# Reshaping a minibinder against the ferric uptake regulator

The starting design was a 67-residue helical minibinder that laid its first and third helices against the bacterial ferric uptake regulator, Fur. Structures and binding outcomes here were all computed, never measured.

The target: MGIIKYKTKQQELLLSCFKAMQGRHFTAEDVSAYFQKKNISIGIATIYRQIEKFVAQGVVQKYFLGEQNAACFQYMGEECHKEVSHFHLKCEKCGTLIHLECHDLEKLSSHLMADHGFTLDPFRTVFYGLCKNCSHAANSL

The starting binder: GTFEALLDYLYRESKRLARQGRTEAIRELFERALRNSDLSDRQRRFLRDFQREIIEEAEEAIRRRRN

Folding the sequences together gives this model.
């Protein structure tokens, strides 16, 4: 799913915006502000509608990981990624969101279902801690 | 933050109401949010532009189905 074969001019503008925000999660308001700075007029309802299309195609991933469970998004790339489950780590110091495809965490999900009857929701699940750089910086005085 | 969560809620509910053809309910949804939310003047203007855009799209969709 999610093969992008045809792009409108508006979709190309949005993809350029997403690439500029690569490595960060963003909101529809962030996208709106990006285009306002460039004097490009795109309404917020249009931005939401287009982001939802990119989410359906796997180009953008939607998360409910923002403050107060607000929706946020991340650019995943233009190629289709059929991800069964992703795990997310968030650094409490720098705010970096780390994406993991980790077999041991998949085993954890299976364990929760098999032994505790709990189905994990990966789009609402985040492990908070310190990334390597922030943990290393804390030890390097 | 809180404003971003409000935008997401308003969009999702407006989409649901638009599919039901309930354009007046969309207007009321935004008016309640504007009354009940602690918003800056900039955020209020943003929501009114958002409301106008959503309603125009919903009304346009209704006209297309009748023509």
């Amino acid at each position: 799913m999610g093969i992008i074969k045809y792009k409108t001019k508006q979709q190309e503008l949005l993809l350029s915006c997403f690439k500029a925000m690569q490595g960060r999660h963003f909101t529809a308001e962030d996208v709106s502000a990006y285009f306002q700075k460039k004097n490009i007029s795109i309404g917020i309802a249009t931005i939401y509608r287009q982001i939802e299309k990119f989410v359906a195609q796997g180009v953008v991933q939607k998360y409910f990981l923002g403050e107060q469970n607000a929706a946020c998004f991340q650019y995943m790339g233009e190629e289709c990624h059929k991800e069964v489950s992703h795990f997310h780590l968030k650094c409490e110091k720098c705010g970096t969101l780390i994406h993991l495809e980790c077999h041991d965490l998949e085993k954890l999900s299976s364990h929760l279902m098999a032994d505790h009857g709990f189905t994990l929701d990966p789009f609402r699940t985040v492990f908070y801690g310190l990334c390597k750089n922030c943990s290393h910086a804390a030890n390097s005085l | 933050g809180t404003f971003e969560a409000l935008l997401d809620y308003l969009y999702r509910e407006s989409k649901r109401l638009a599919r039901q053809g309930r354009t007046e309910a969309i207007r009321e949804l935004f008016e309640r949010a504007l009354r009940n939310s602690d918003l800056s003047d900039r955020q209020r203007r943003f929501l009114r532009d958002f409301q106008r855009e959503i309603i125009e799209e919903a009304e346009e969709a209704i006209r297309r189905r009748r023509n």

The first helix reached target Thr27, Glu29, Tyr48 and Glu52, while the third covered the target's Gly43 to Arg49 stretch. Every mutation was made in the binder, and each variant was compared with the reference, the best design so far.

## His3 and Gln11

We begin with histidine in place of Phe3, which rested on target Glu29, and glutamine in place of Tyr11, which lay against Tyr48 and hydrogen-bonded to Glu52. Once these were introduced, the predicted interaction weakened. No reliable pose emerged, perhaps because both replacements offered less nonpolar surface.

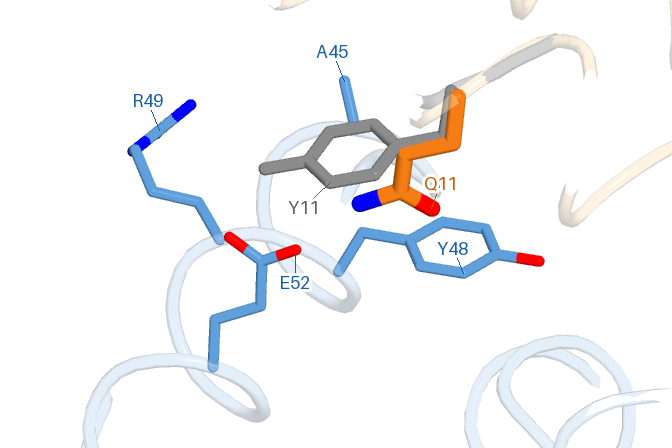
Glutamine in place of Tyr11, overlaid on the reference pose near Tyr48 and Glu52, with the old side chain gray, the new orange and the target blue. The close-ups each come from a single predicted structure, whose polar contacts are dashed; the discussion ignores those that don't recur across predictions.

## Ala4, Leu11, Met42 and Met46

Next came alanine in place of Glu4, which touched target Thr27, leucine in place of Tyr11, and methionines in place of Arg42, without steady contacts, and Phe46, which met target Ile44. For this variant, predicted binding strength shrank. Its placement was uncertain, though leucine could not have kept tyrosine's hydrogen bond.

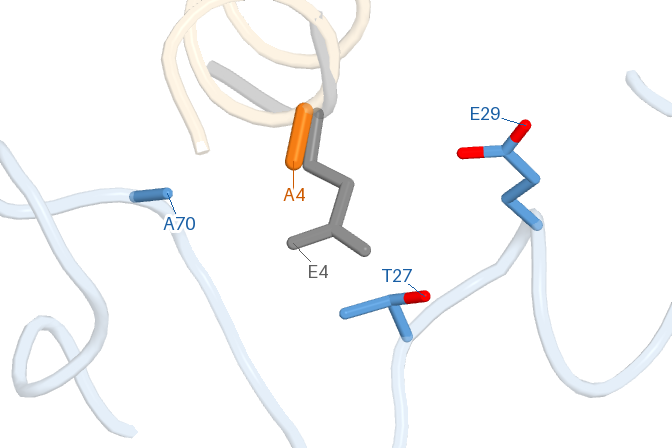
Alanine in place of Glu4, overlaid on the reference pose near target Thr27, Glu29 and Ala70.

## Ser50 and Gln57

Serine went in place of Phe50, which covered target Ile44, Ala45 and Tyr48, and glutamine in place of Glu57, the salt-bridge partner of Arg49. Here the mutations lowered predicted binding. The pose was unsettled; losing the ring, the charge or both may have been responsible.

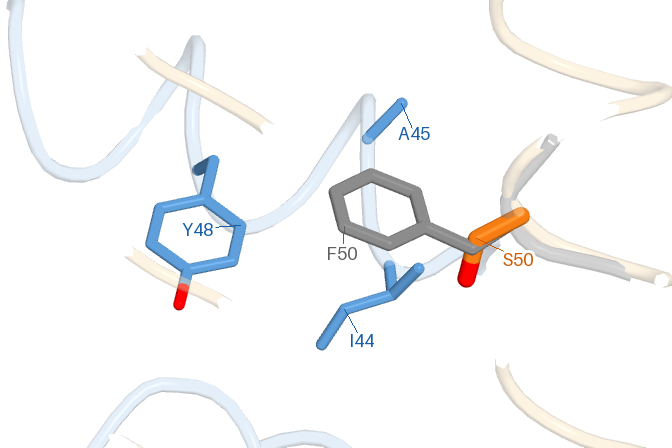
Serine in place of Phe50, overlaid on the reference pose near target Ile44, Ala45 and Tyr48.

## Tyr42 and Tyr50

Tyrosines went in place of Arg42, which had no regular partner, and Phe50, on the target's nonpolar patch. The prediction flagged a possible affinity loss. No dependable pose formed, and a hydroxyl at position 50 may have been costly to bury.

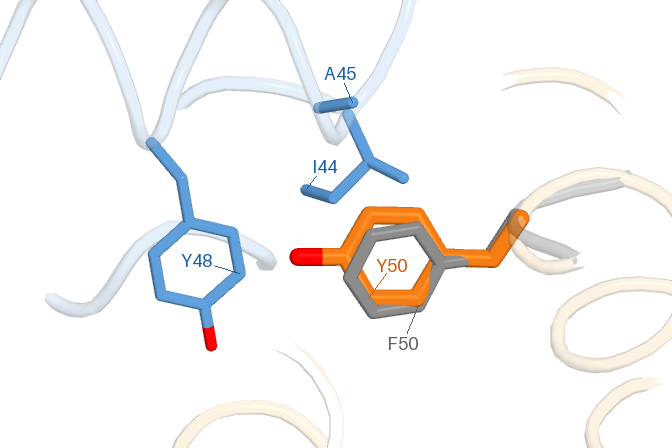
Tyrosine in place of Phe50, overlaid on the reference pose near target Ile44, Ala45 and Tyr48.

## Ala53

Now consider alanine in place of Glu53, which hydrogen-bonded to the target backbone at Ile44 and Ala45. Once it was introduced, the modelled interaction weakened. The binder's position became doubtful. Carboxylates suit the exposed backbone amides at the start of a helix, so glutamate probably served as an anchor.

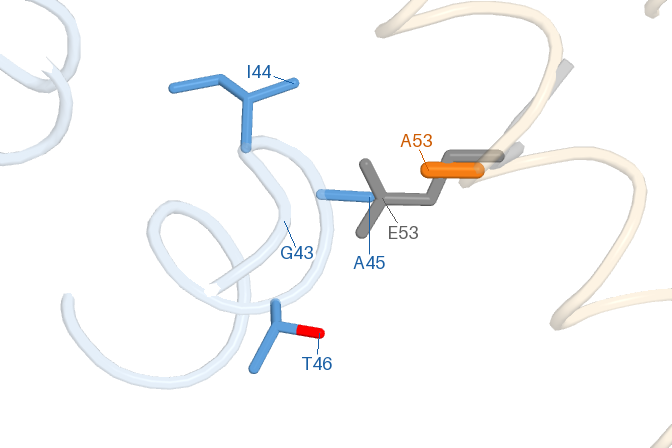
Alanine in place of Glu53, beside target Gly43, Ile44, Ala45 and Thr46.

## Tyr4, Ala46, Leu53 and Lys54

This variant carried tyrosine in place of Glu4, alanine in place of Phe46, leucine in place of Glu53 and lysine in place of Ile54. The originals touched target Thr27 and the Gly43 to Ala45 stretch. Expected binding strength shrank. No convincing pose appeared, and losing Glu53 again was one plausible cause.

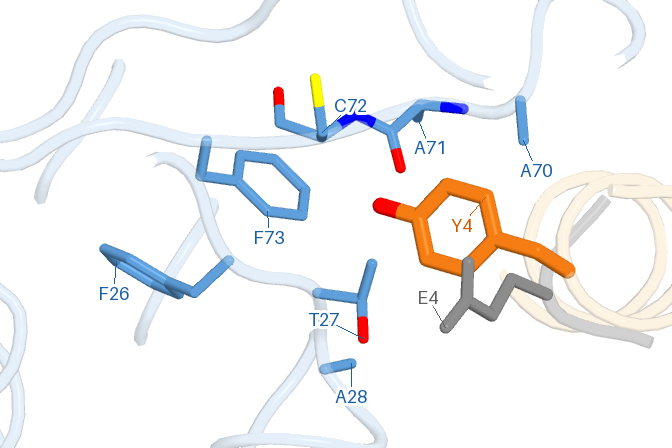
Tyrosine in place of Glu4, overlaid on the reference pose near target Phe26, Thr27 and Ala71.

## Leu54

Then came leucine in place of Ile54, which leaned on target Ala45. Here the mutation kept predicted binding about steady. Leucine made the same contact, suggesting that either branched shape fitted. The starting design remained the reference.

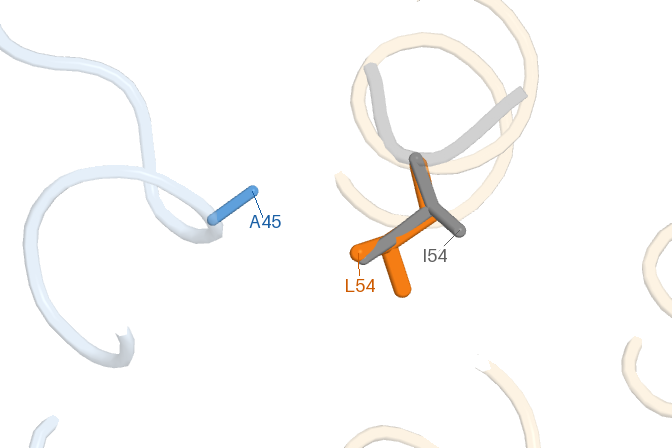
Leucine in place of Ile54, beside target Ala45.

## Asp36 and Leu46

Aspartate went in place of Asn36, which had no lasting target contact, and leucine in place of Phe46, against target Ile44. The prediction flagged a possible large affinity gain, and this became the reference. Leu46 still met Ile44, while Asp36 stayed unengaged. Leucine may have fitted more comfortably, but the contacts did not explain the gain.

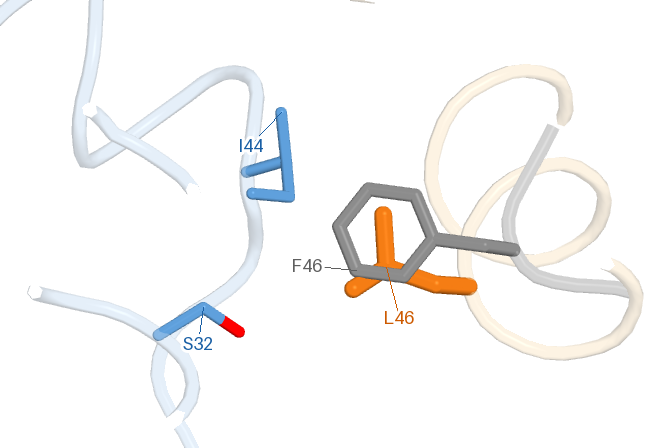
Leucine in place of Phe46, beside target Ser32 and Ile44.

## Tyr5, Lys7, Val46 and Phe54

Tyrosine went in place of Ala5, which grazed the target's Gln68 loop, and lysine in place of Leu7, against Glu29 and Tyr48. Valine in place of Leu46 and phenylalanine in place of Ile54 altered the side chains facing target Ile44 and Ala45. Once all were introduced, the predicted interaction weakened sharply. The pose was unreliable, possibly through crowding or a buried charge.

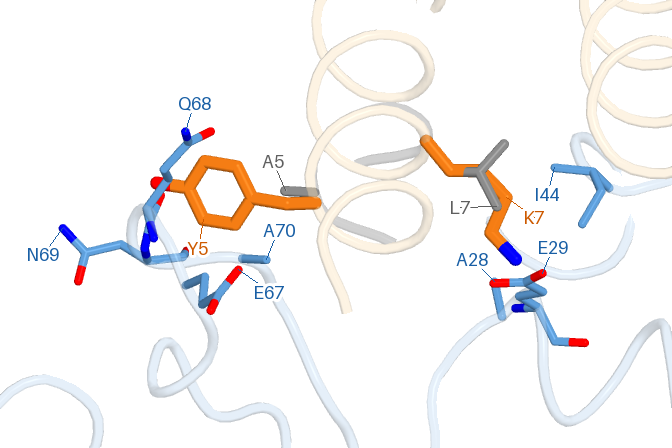
Lysine in place of Leu7 and tyrosine in place of Ala5, overlaid on the reference pose near target Glu29, Ile44 and Gln68.

## Tyr3, Trp46, Gln53 and Phe57

Next were tyrosine in place of Phe3, tryptophan in place of Leu46, glutamine in place of Glu53 and phenylalanine in place of Glu57. The originals engaged target Glu29, Gly43 through Thr46, and Arg49. For this variant, computed binding strength shrank greatly. It had no trustworthy placement, perhaps because both glutamate charges were gone.

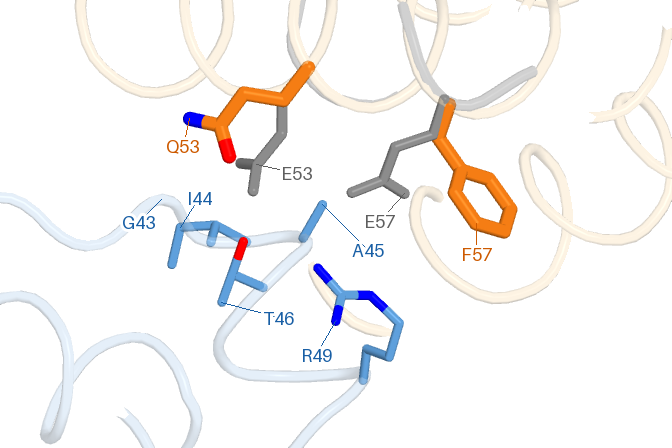
Glutamine in place of Glu53 and phenylalanine in place of Glu57, overlaid on the reference pose near target Ala45, Thr46 and Arg49.

## Met8

We turn to methionine in place of Asp8, which touched target Ala71 and shared a backbone hydrogen bond with Tyr48. Here the mutation raised predicted binding, giving a new reference. Methionine kept both interactions and nestled against target Tyr48 and Phe73, whose rings probably preferred a flexible nonpolar neighbour to a charge. Binder Tyr11 also gained Ala45 and Arg49 as partners, while Phe50 lost Tyr48.

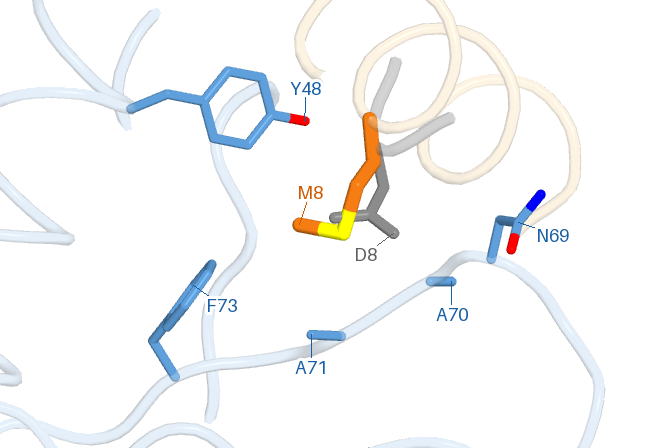
Methionine in place of Asp8, beside target Tyr48, Ala71 and Phe73.

## Gly5, Arg9, Gln15 and Leu50

Glycine in place of Ala5 and arginine in place of Tyr9 changed residues that brushed target Asn69. With them came glutamine in place of Lys15, which paired with target Glu52, and leucine in place of Phe50, over Ile44 and Ala45. The prediction flagged a possible affinity loss. Arg9 settled against Asn69 and Leu50 kept its partners, but Gln15 only skimmed Arg49. The missing salt bridge, smaller side chain at 50 or helix-loosening glycine could each have contributed.

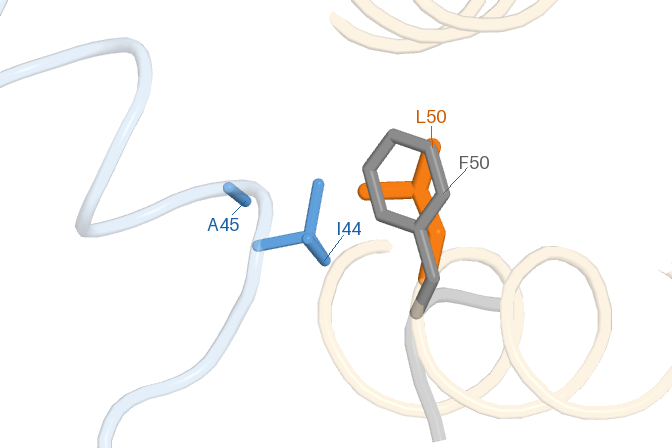
Leucine in place of Phe50, beside target Ile44 and Ala45.

## Trp3, Met11, Phe46 and His50

This variant had tryptophan in place of Phe3, methionine in place of Tyr11, phenylalanine in place of Leu46 and histidine in place of Phe50. The originals spanned the target from Glu29 through Ile44 to Glu52. Once these were introduced, the modelled interaction weakened markedly. No firm pose remained, and reversing the earlier mutation at 46 was only one suspect.

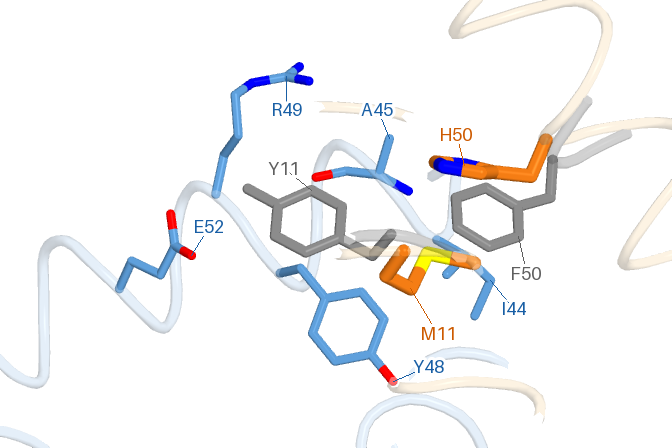
Methionine in place of Tyr11 and histidine in place of Phe50, overlaid on the reference pose near target Ile44, Tyr48 and Glu52.

## Val8, Arg11, Lys43 and Ala54

Valine went in place of Met8 and arginine in place of Tyr11, both neighbours of target Tyr48. Lysine in place of Gln43, which grazed target Glu29, and alanine in place of Ile54, on Ala45, joined them. Predicted binding strength shrank steeply. The arrangement was uncertain, plausibly because so much nonpolar packing had been removed.

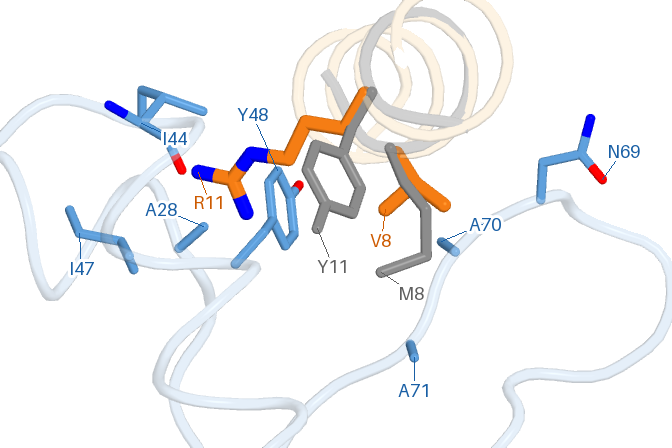
Valine in place of Met8 and arginine in place of Tyr11, overlaid on the reference pose near target Ile44, Tyr48 and Ala71.

## Glu11

Now take glutamate in place of Tyr11, which touched target Ala45, Tyr48 and Arg49 and hydrogen-bonded to Glu52. Here the mutation greatly lowered predicted binding. No credible pose survived. Charge repulsion with Glu52 may have contributed, but every replacement tried here lacked tyrosine's ring and hydroxyl, suggesting that their loss mattered too.

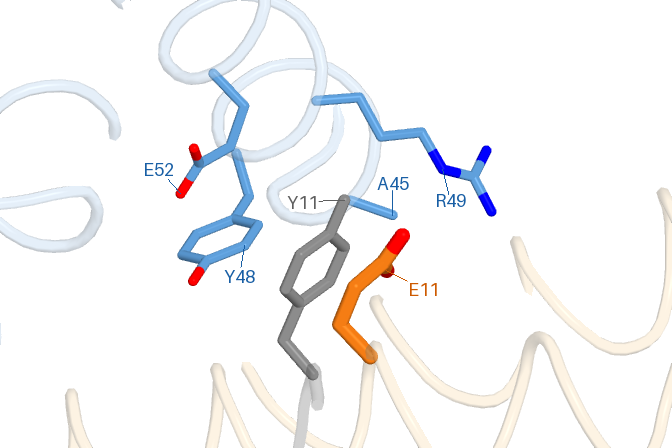
Glutamate in place of Tyr11, beside target Ala45, Tyr48, Arg49 and Glu52.

## Val50 and Lys57

Valine went in place of Phe50, on target Ile44 and Ala45, and lysine in place of Glu57, opposite Arg49. The prediction flagged a possible large affinity loss. The pose was in doubt; valine probably covered less surface, and lysine may have repelled the arginine.

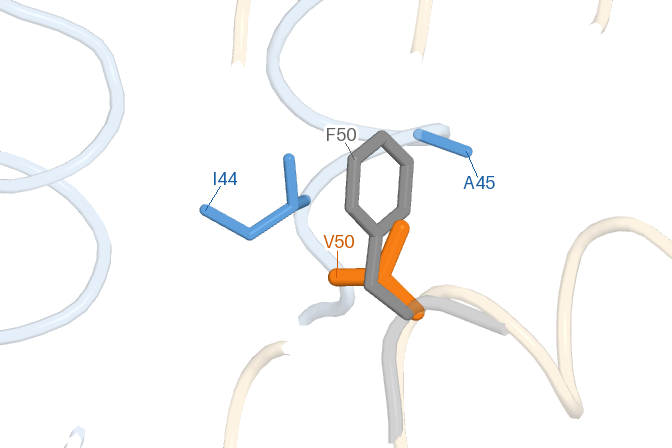
Valine in place of Phe50, overlaid on the reference pose near target Ile44 and Ala45.

## Asn4, Thr15, Gly45 and Ala66

Asparagine went in place of Glu4, which touched target Thr27 near the like-charged Glu29, and threonine in place of Lys15, the partner of Glu52. Glycine in place of Arg45 and alanine in place of Arg66 changed binder residues without steady contacts. Once these were introduced, the predicted interaction strengthened, and the variant became the reference. Asn4 kept Thr27 and hydrogen-bonded to the target's Ala71 backbone, while Thr15 lost the salt bridge. The new bond and reduced repulsion may have helped, though no mutation was isolated.

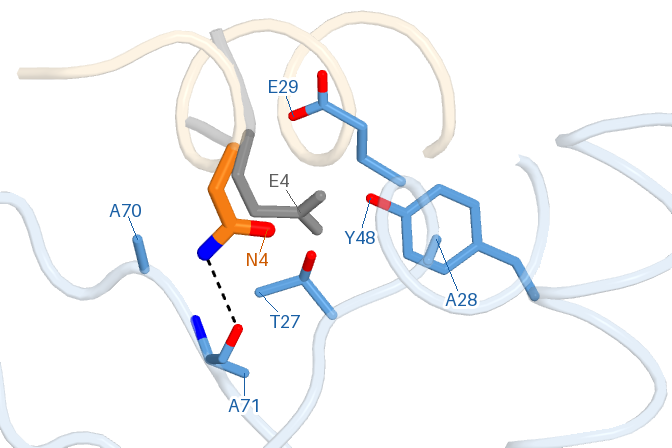
Asparagine in place of Glu4, beside target Thr27, Glu29 and Ala71.

## What this target wants

That variant was the overall best, with a confidently modelled interface and predicted binding far above the start. It carried Asn4, Met8, Thr15, Asp36, Gly45, Leu46 and Ala66.

Its sequence: GTFNALLMYLYRESTRLARQGRTEAIRELFERALRDSDLSDRQRGLLRDFQREIIEEAEEAIRRRAN

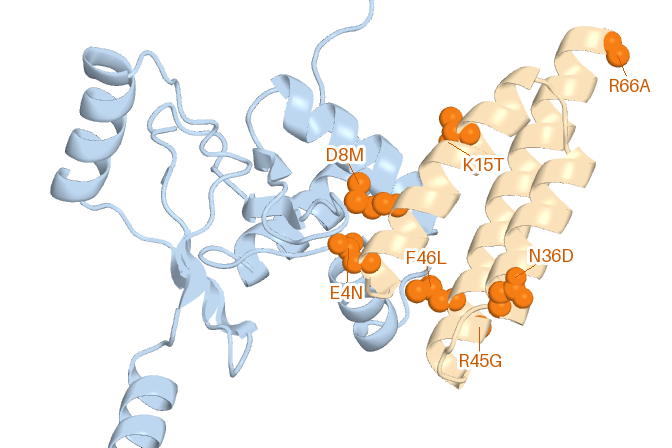
The final complex, with the target pale blue, the binder pale orange and mutated side chains as orange spheres.

The predictions favored a nonpolar core with polar anchors. Single mutations supported methionine at binder position 8 against target Tyr48, tyrosine at 11 reaching Glu52, glutamate at 53 holding the Ile44 to Thr46 backbone, and isoleucine or leucine at 54 over Ala45.

Combined mutations pointed more tentatively to Phe3 and Leu7 beside target Glu29, a neutral amide at 4, Leu46 and Phe50 over Ile44, and Glu57 opposite Arg49. The salt bridge from Lys15 appeared dispensable. The predictions discouraged facing like charges, trimming the core or making it polar, and giving up Tyr11 or Glu53.